Scientist: The binder, an antibody Fv, covers a patch of strands and loops on a DUF2442 domain-containing protein from the Terrabacteria group.

Target: MYIIDGIAYAGEQKPALRVSGVRPLDDFRLWVRFSTGETKIFDCKPLFKLPIFAPLRTPETFHSVYIDYGVVTWMGGTIDIAPETLYDGGAPVQEASPA

Starting binder: VH: QVQLVQSGAEVKKPGASVKVSCKASGYTFTVYFIHWVRQAPGQGLEWMGRIKPGAGAAKYAPRLQDRVTMTRDTSTSTVYMELSSLRSEDTAVYYCARELDEADGMDYWGQGTTVTVSS VL: DVVMTQSPLSLPVTLGQPASISCKSSQSLQNSGGVSYLNWFQQRPGQSPRRLIYEASKRASGVPDRFSGSGSGTDFTLKISRVEAEDVGVYYCMQSYTDPETFGQGTRLEIK

The two are predicted to dock like this:
């Protein structure tokens, strides 16, 4: 329990994991930087078997990725990937954004 | 240098619509969000929503989502905010502002557009 | 919606004296990297808002160093070390952590 301005709130307020940087790479991979400072490469191809992600097979759609309040997002919110999914499934890389 | 230049003042009757423009220059238009924030006379600031011009994707404040539409024209580097079914409480100065990401906040603001709704 | 509460709402200050404005959020604005999504804006009479502080404590380009921000999570403070005449206006905190983005009520700073 924690208190703000005399108002009690349930539980411990944990900092949320957020994506702080994203770049589309070749072969449907994402370079992803997290709020932890960590950087990972995530392969989106395994997701394409799910119908919701099928539109990402179009390279123009895939390259239109952006961050919406910490969440990797496409198509105005129609497609997104939770930060935890990217974190757990990503491969670590040195902090260097592809040019 | 970065500039956001808004369209001129508007006087409208209740029930009408208004469309305010915000022309960006001096930076890569598609990379930054454009927010709309309004301020009723003597009142504080109210966030209306934002658009990512590259994607064309917009997100609206829930209180306004039924009446607000944000669009862009990338060929003119211009964002538009349209508010329909106007009421007297919509009388305000409407600002556009750019934002690279949420941690940076809104770093450059337009000059504001006064919209007056009166019968 | 995240509620942002500013105090005081009216702040008369003698020229050359310090000023301090409090802003409290109804939930944490901090991510796992320790970054707080809290912004401070200044609005001079008749002007558009101007960003002063972002990430709770980082001074925006062109903002005098007499302005400083501090705090994290839910408790934030804007300080002006020595108030000058051009500092008259309304100061707003704003959270950019989640939508809808929300502002404090504003603090009107005046020279007495």
């Amino acid at each position: 329990m924690y208190i703000i301005d005399g108002i009690a709130y349930a539980g411990e307020q944990k900092p949320a994991l957020r994506v702080s940087g994203v770049r589309p790479l070749d072969d449907f991979r994402l370079w992803v930087r997290f709020s932890t400072g960590e950087t990972k490469i995530f392969d989106c191809k395994p997701l394409f078997k799910l119908p919701i992600f099928a539109p990402l097979r179009t390279p123009e759609t895939f390259h239109s990725v952006y961050i919406d309040y910490g969440v990797v997002t496409w198509m105005g919110g129609t497609i997104d990937i939770a930060p935890e999914t990217l974190y757990d499934g990503g491969a670590p890389v040195q902090e260097a954004s592809p040019a | 240098q970065v500039q956001l230049v808004q369209s001129g003042a508007e006087v409208k009757k209740p029930g009408a619509s208004v469309k305010v423009s915000c022309k960006a220059s001096g930076y890569t238009f598609t990379v930054y969000f454009i927010h709309w924030v309004r301020q009723a006379p003597g009142q504080g600031l109210e966030w209306m929503g934002r658009i990512k011009p590259g994607a064309g994707a917009a997100k609206y404040a829930p209180r306004l989502q039924d009446r607000v539409t944000m669009t862009r024209d990338t060929s003119t580097s211009t964002v538009y905010m349209e508010l329909s079914s106007l009421r007297s409480e919509d009388t305000a100065v409407y600002y556009c502002a750019r934002e690279l990401d949420e941690a940076d906040g809104m770093d450059y603001w337009g000059q504001g557009t006064t919209v007056t709704v009166s019968s | 919606d995240v509620v942002m509460t500013q105090s005081p709402l009216s702040l008369p200050v003698t020229l050359g004296q310090p000023a301090s404005i409090s802003c409290k959020s109804s939930q944490s604005l901090q991510n796992s990297g320790g970054v707080s999504y809290l912004n401070w804006f200044q609005q001079r009479p008749g002007q558009s808002p101007r960003r002063l502080i972002y990430e709770a404590s980082k001074r925006a380009s062109g903002v005098p160093d007499r302005f400083s921000g501090s705090g994290s999570g839910t408790d934030f403070t804007l300080k002006i070390s020595r108030v000058e005449a051009e500092d008259v206006g309304v100061y707003y905190c704003m959270q950019s952590y989640t939508d809808p983005e929300t502002f404090g009520q504003g603090t009107r700073l005046e020279i007495k």

How do they meet?

Colleague: The heavy chain (H:) lies over target Y66, D68 and Y69, while the light chain (L:) covers P15, A16, R18 and S35 and also reaches Y69. Unprefixed residues are the target's, and numbering is sequential along each chain. All structures and binding changes here are computed, not measured.

Scientist: Should a design with H:A57->W, L:S28->Q and L:T98->S bind worse than its parent, the best design so far? H:A57 rests on Y66, L:T98 grazes Y69, and L:S28 has no steady contact.

Colleague: Yes, it should bind far worse, and it has no reliable pose. Tryptophan may crowd Y66, though the three changes cannot be separated.

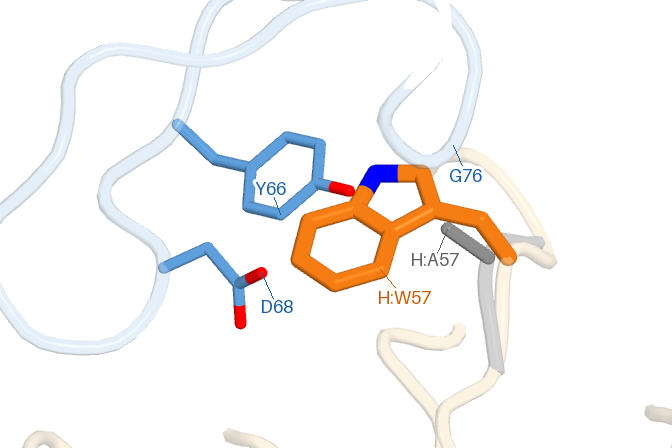
H:A57->W overlaid on the parent's pose near Y66, D68 and G76, with the old side chain gray, the new orange and target residues blue. Only one of the repeated predictions is pictured each time, with dashes for its possible hydrogen bonds; the text follows the consensus of the predictions, so the two can differ.

Scientist: What would you anticipate from H:A55->T, H:K59->R and L:S28->G? H:A55 touches Y66, and H:K59 forms a salt bridge with D68.

Colleague: A large predicted decline, with the placement uncertain. Arginine keeps the charge, so its shape or either accompanying change may be responsible.

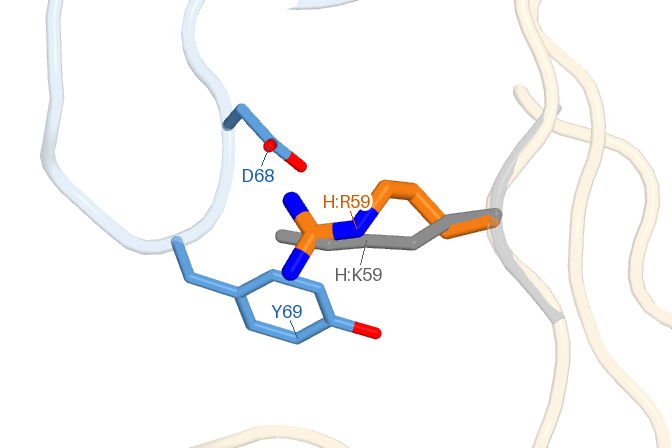
H:K59->R overlaid on the parent's pose near D68 and Y69.

Scientist: Do H:R50->Y and L:S96->Y make a poorer binder? H:R50 pairs with D68 and lies against Y69, which L:S96 only brushes.

Colleague: Yes, a far poorer one in the prediction, with no dependable pose. Losing the positive charge could matter, as could crowding Y69 with two rings.

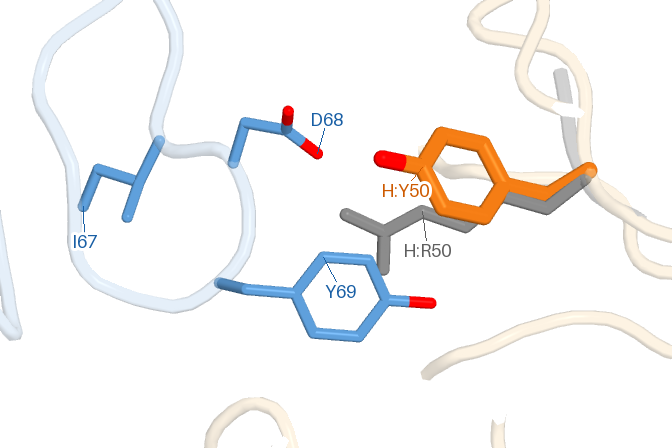
H:R50->Y overlaid on the parent's pose near I67, D68 and Y69.

Scientist: Should L:T98->I alone, at that glancing contact with Y69, weaken binding?

Colleague: Yes, it is expected to bind worse. No trustworthy pose emerges, so contacts cannot explain why.

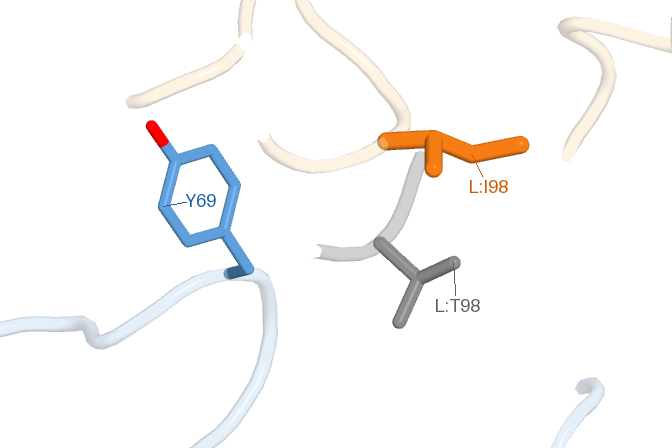
L:T98->I beside Y69.

Scientist: What about L:N31->R, L:S96->K and L:Y97->F? L:N31 touches S35, L:S96 skims Y69, and L:Y97 holds R18 through packing and a backbone hydrogen bond.

Colleague: A steep computed decline, without a settled pose. Two added positive charges may be unwelcome as the light chain approaches R18.

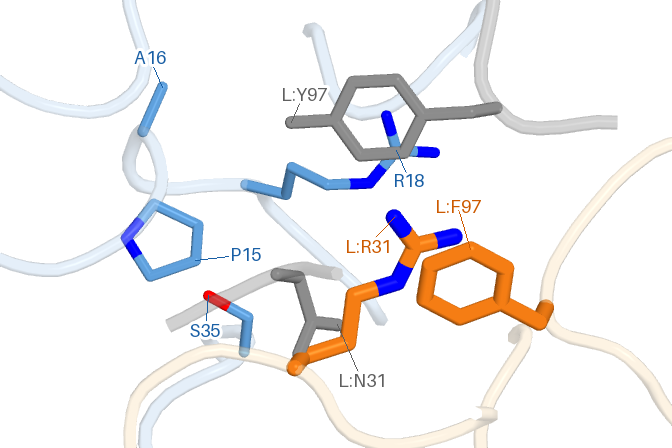
L:N31->R and L:Y97->F with P15, A16, R18 and S35.

Scientist: Is H:R50->L, replacing only the arginine that meets D68 and Y69, a poorer binder?

Colleague: Yes, it is predicted to be much poorer and cannot be placed confidently. Leucine, like tyrosine, lacks arginine's charged tip, which probably helps secure this loop.

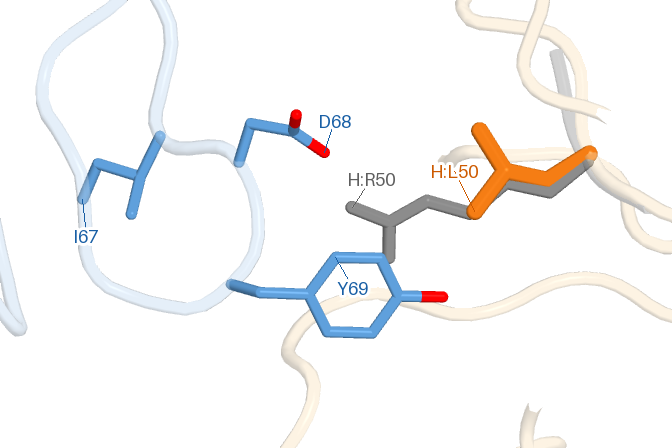
H:R50->L overlaid on the parent's pose near I67, D68 and Y69.

Scientist: Should L:D99->A bind worse? The aspartate sits against Y69.

Colleague: No, it should bind better, and it becomes the parent. Alanine still touches Y69, while H:R50 gains a hydrogen bond to the I67 backbone and H:A55 reaches S64. A methyl group probably suits the ring better than a carboxylate, which is costly to shield from water.

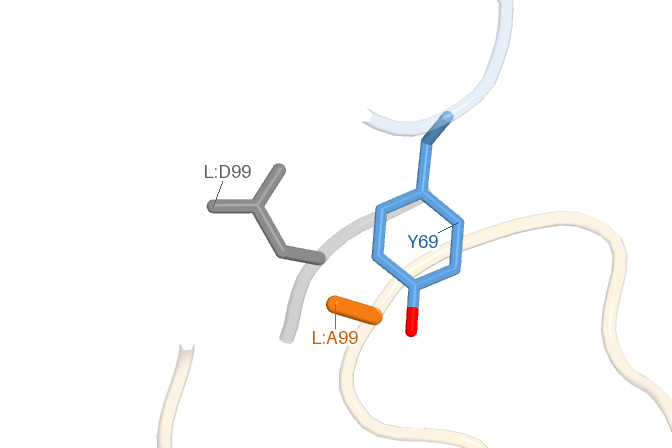
L:D99->A beside Y69.

Scientist: What would you expect from H:A55->S and L:Y97->D? The alanine now touches S64 and Y66, and the tyrosine lies along R18.

Colleague: A predicted decline. L:D97 forms a salt bridge with R18, as H:D104 does with R33, but the hydrogen bonds from L:Y37 to R18 and L:G33 to S35 disappear, and H:S55 misses S64. The new charge pairs apparently do not repay those losses.

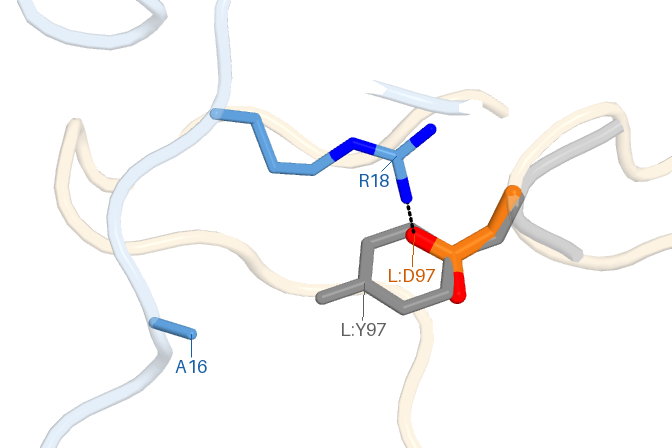
L:Y97->D with A16 and R18.

Scientist: Does H:A57->K, replacing the other alanine on Y66, give a poorer binder?

Colleague: Yes, poorer as modelled. Lysine contacts G76 instead of Y66, and H:A55 loses S64. A small residue probably lets this loop sit close, consistent with the earlier tryptophan design.

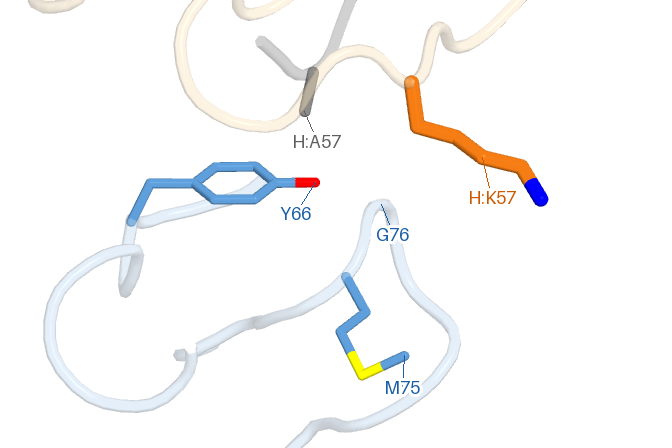
H:A57->K with Y66, M75 and G76.

Scientist: Should L:Y37->W with L:E101->W bind worse? The originals touch and hydrogen-bond to R18 and Y69, respectively.

Colleague: Yes, far worse by prediction, with no reliable placement. The bulky rings probably cannot reproduce those polar contacts, though either change could dominate.

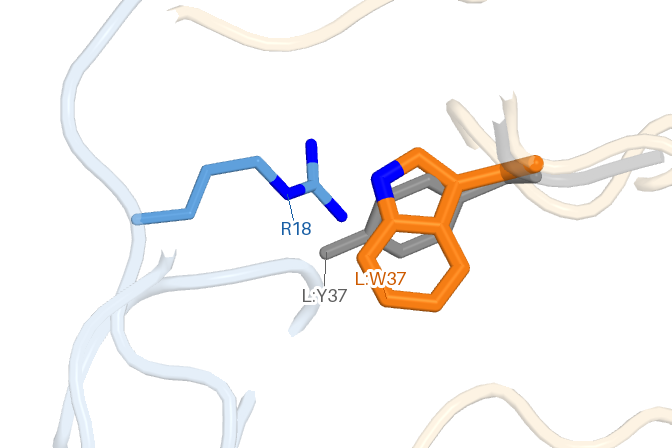
L:Y37->W overlaid on the parent's pose near R18.

Scientist: What follows from H:F33->M and H:A55->Q? In this parent H:F33 just grazes I67, while H:A55 meets S64 and Y66.

Colleague: A large drop in predicted binding. Methionine finds no steady contact, glutamine keeps only Y66, and H:R50 loses its I67 bond and its packing against Y69. Either change may shift how the heavy chain sits.

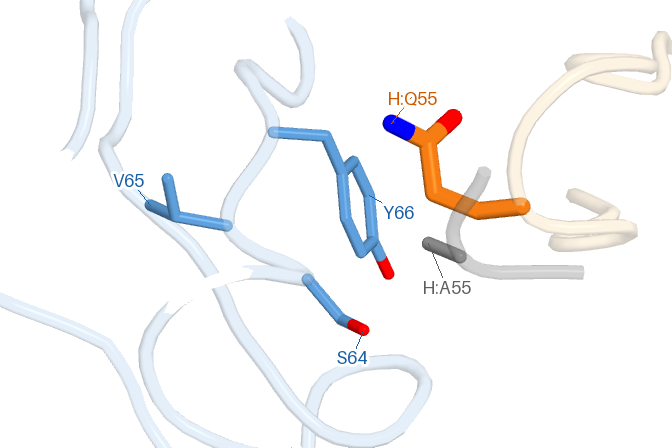
H:A55->Q with S64, V65 and Y66.

Scientist: Is H:L100->G a poorer binder? That leucine makes no consistent target contact.

Colleague: Yes, it is computed to be far poorer, with an uncertain pose. Direct contacts do not explain this, but the leucine may brace the third heavy-chain loop, which glycine would loosen.

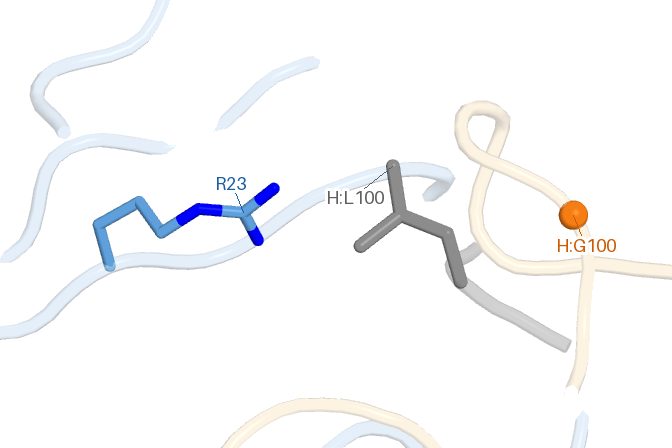
H:L100->G overlaid on the parent's pose near R23.

Scientist: Should H:V31->D, H:E102->D and L:N31->S bind worse? H:V31 has no steady contact, and L:N31 touches S35. H:E102 pairs with R18, rests on Y69 and hydrogen-bonds to the Y69 and G70 backbone.

Colleague: No, predicted binding improves, making this the parent. H:D31 still lacks steady contact, and H:D102 keeps those glutamate contacts except the Y69 hydrogen bond. L:S31 brushes P15, A16, R18 and S35, while L:G33 loses its S35 bond. These contacts do not explain the gain, and no single change earns the credit.

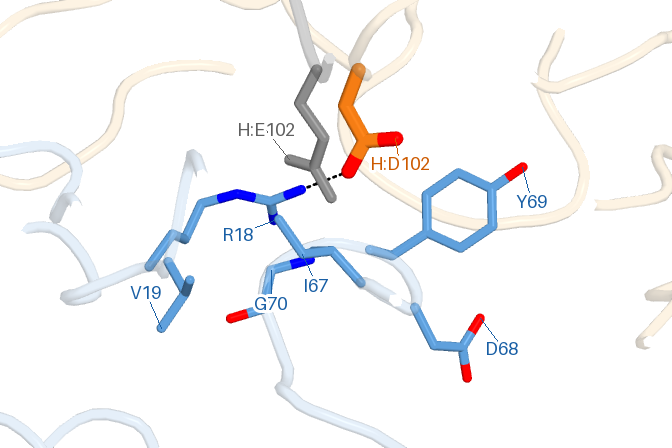
H:E102->D with R18, Y69 and G70.

Scientist: What do you anticipate from H:D102->E with L:S32->Y? The aspartate meets R18, Y69 and G70, and the serine hydrogen-bonds to S35 and the A16 backbone.

Colleague: A predicted improvement, and both are carried forward. Tyrosine spreads across P15, A16, L17 and T36, its backbone bonding to A16 and S35. Glutamate regains the Y69 bond, touches I67 and adds a backbone bond with S20, while H:D101 gains S20, G21 and a salt bridge with R23. Broader packing and longer reach may both help.

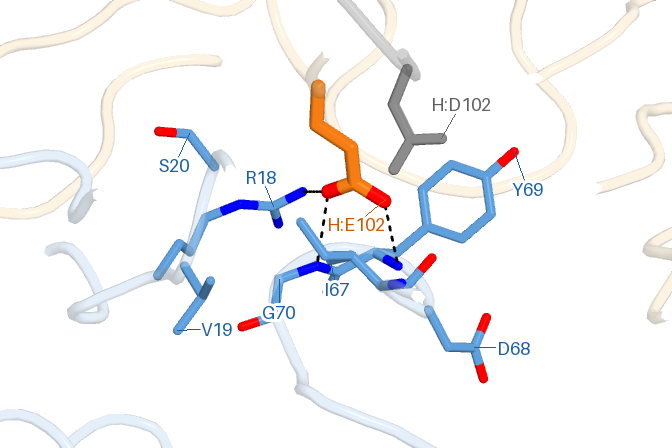
H:D102->E with R18, S20, I67, Y69 and G70.

Scientist: Do H:D104->P, L:S31->K and L:G34->P make a poorer binder? H:D104 has no lasting contact, L:S31 now rests on R18, and L:G34 skims S35.

Colleague: Yes, a much poorer one is predicted, without a dependable pose. The prolines may distort their loops, and lysine may repel R18.

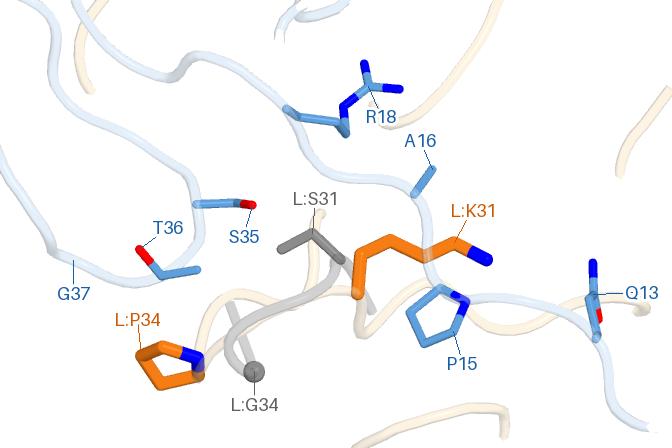
L:S31->K and L:G34->P with P15, A16, R18, S35 and T36.

Scientist: Should H:R50->T bind worse? Here the arginine bonds to the I67 backbone and leans on Y69.

Colleague: Yes, it is expected to be worse. Threonine scarcely reaches Y69, and H:E102 loses its S20 bond, although H:F33 gains Y66. All three replacements suggest that arginine's length and hydrogen-bonding tip matter.

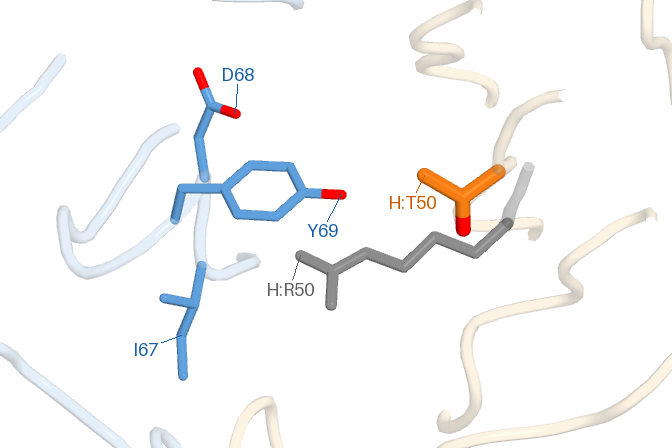
H:R50->T with I67, D68 and Y69.

Scientist: What would L:G33->T do? The glycine lightly touches S35 and T36.

Colleague: Modelled binding declines. Threonine only grazes T36, and L:Y32 loses its A16 packing and both backbone bonds, despite new hydrogen bonds from L:S31 and L:V35. Glycine may permit the turn that seats the tyrosine.

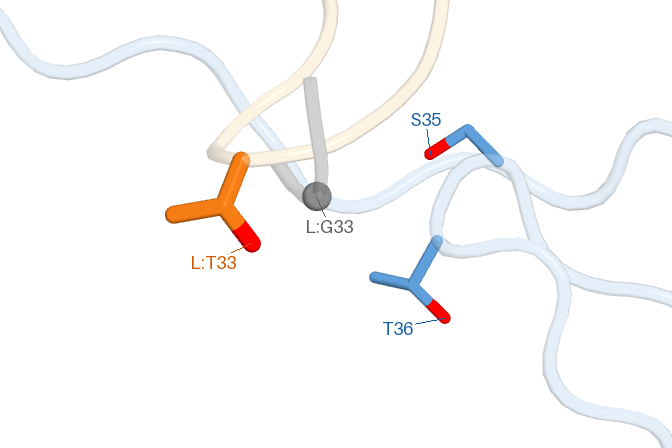
L:G33->T with S35 and T36.

Scientist: Which design is best overall?

Colleague: The one carrying H:V31->D, L:N31->S, L:S32->Y and L:D99->A, with H:E102 restored. It is predicted to bind far better than the start, and its interface is confidently modelled.

Final binder: VH: QVQLVQSGAEVKKPGASVKVSCKASGYTFTDYFIHWVRQAPGQGLEWMGRIKPGAGAAKYAPRLQDRVTMTRDTSTSTVYMELSSLRSEDTAVYYCARELDEADGMDYWGQGTTVTVSS VL: DVVMTQSPLSLPVTLGQPASISCKSSQSLQSYGGVSYLNWFQQRPGQSPRRLIYEASKRASGVPDRFSGSGSGTDFTLKISRVEAEDVGVYYCMQSYTAPETFGQGTRLEIK

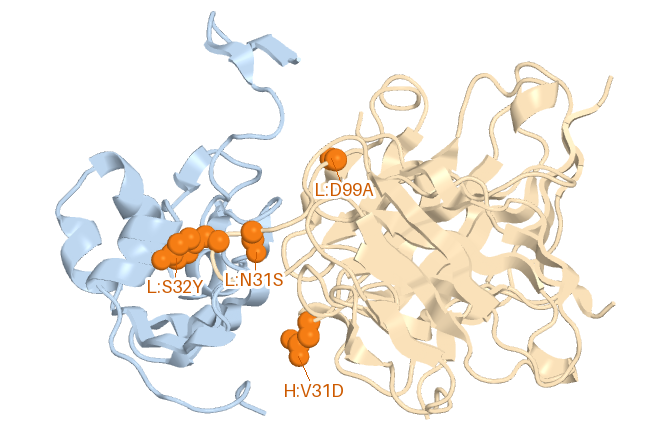
The final complex, with the target pale blue, the binder pale orange and side chains that differ from the start as orange spheres.

Scientist: So what does this target want from a binder?

Colleague: The predictions favor surrounding Y69 and R18. Around Y69, that means a long, hydrogen-bonding H:R50, a small neutral L:A99 and a polar L:E101, with H:K59 pairing with nearby D68. R18 takes the rings of L:Y37 and L:Y97 and the acidic H:E102, while H:D101 pairs with R23 and R33. The predictions also favor small H:A55 and H:A57 against Y66, aromatic L:Y32 over the P15 loop, and keeping L:G33 and H:L100, probably for loop shape.

They disfavor bulk beside Y66, tryptophans at the polar contacts, and added positive charge or proline in the light-chain loops near R18. The preferences at H:R50, H:A57, H:L100, L:G33, L:T98 and L:A99 rest on single changes, while the others are less certain, coming from combined changes or modelled contacts alone.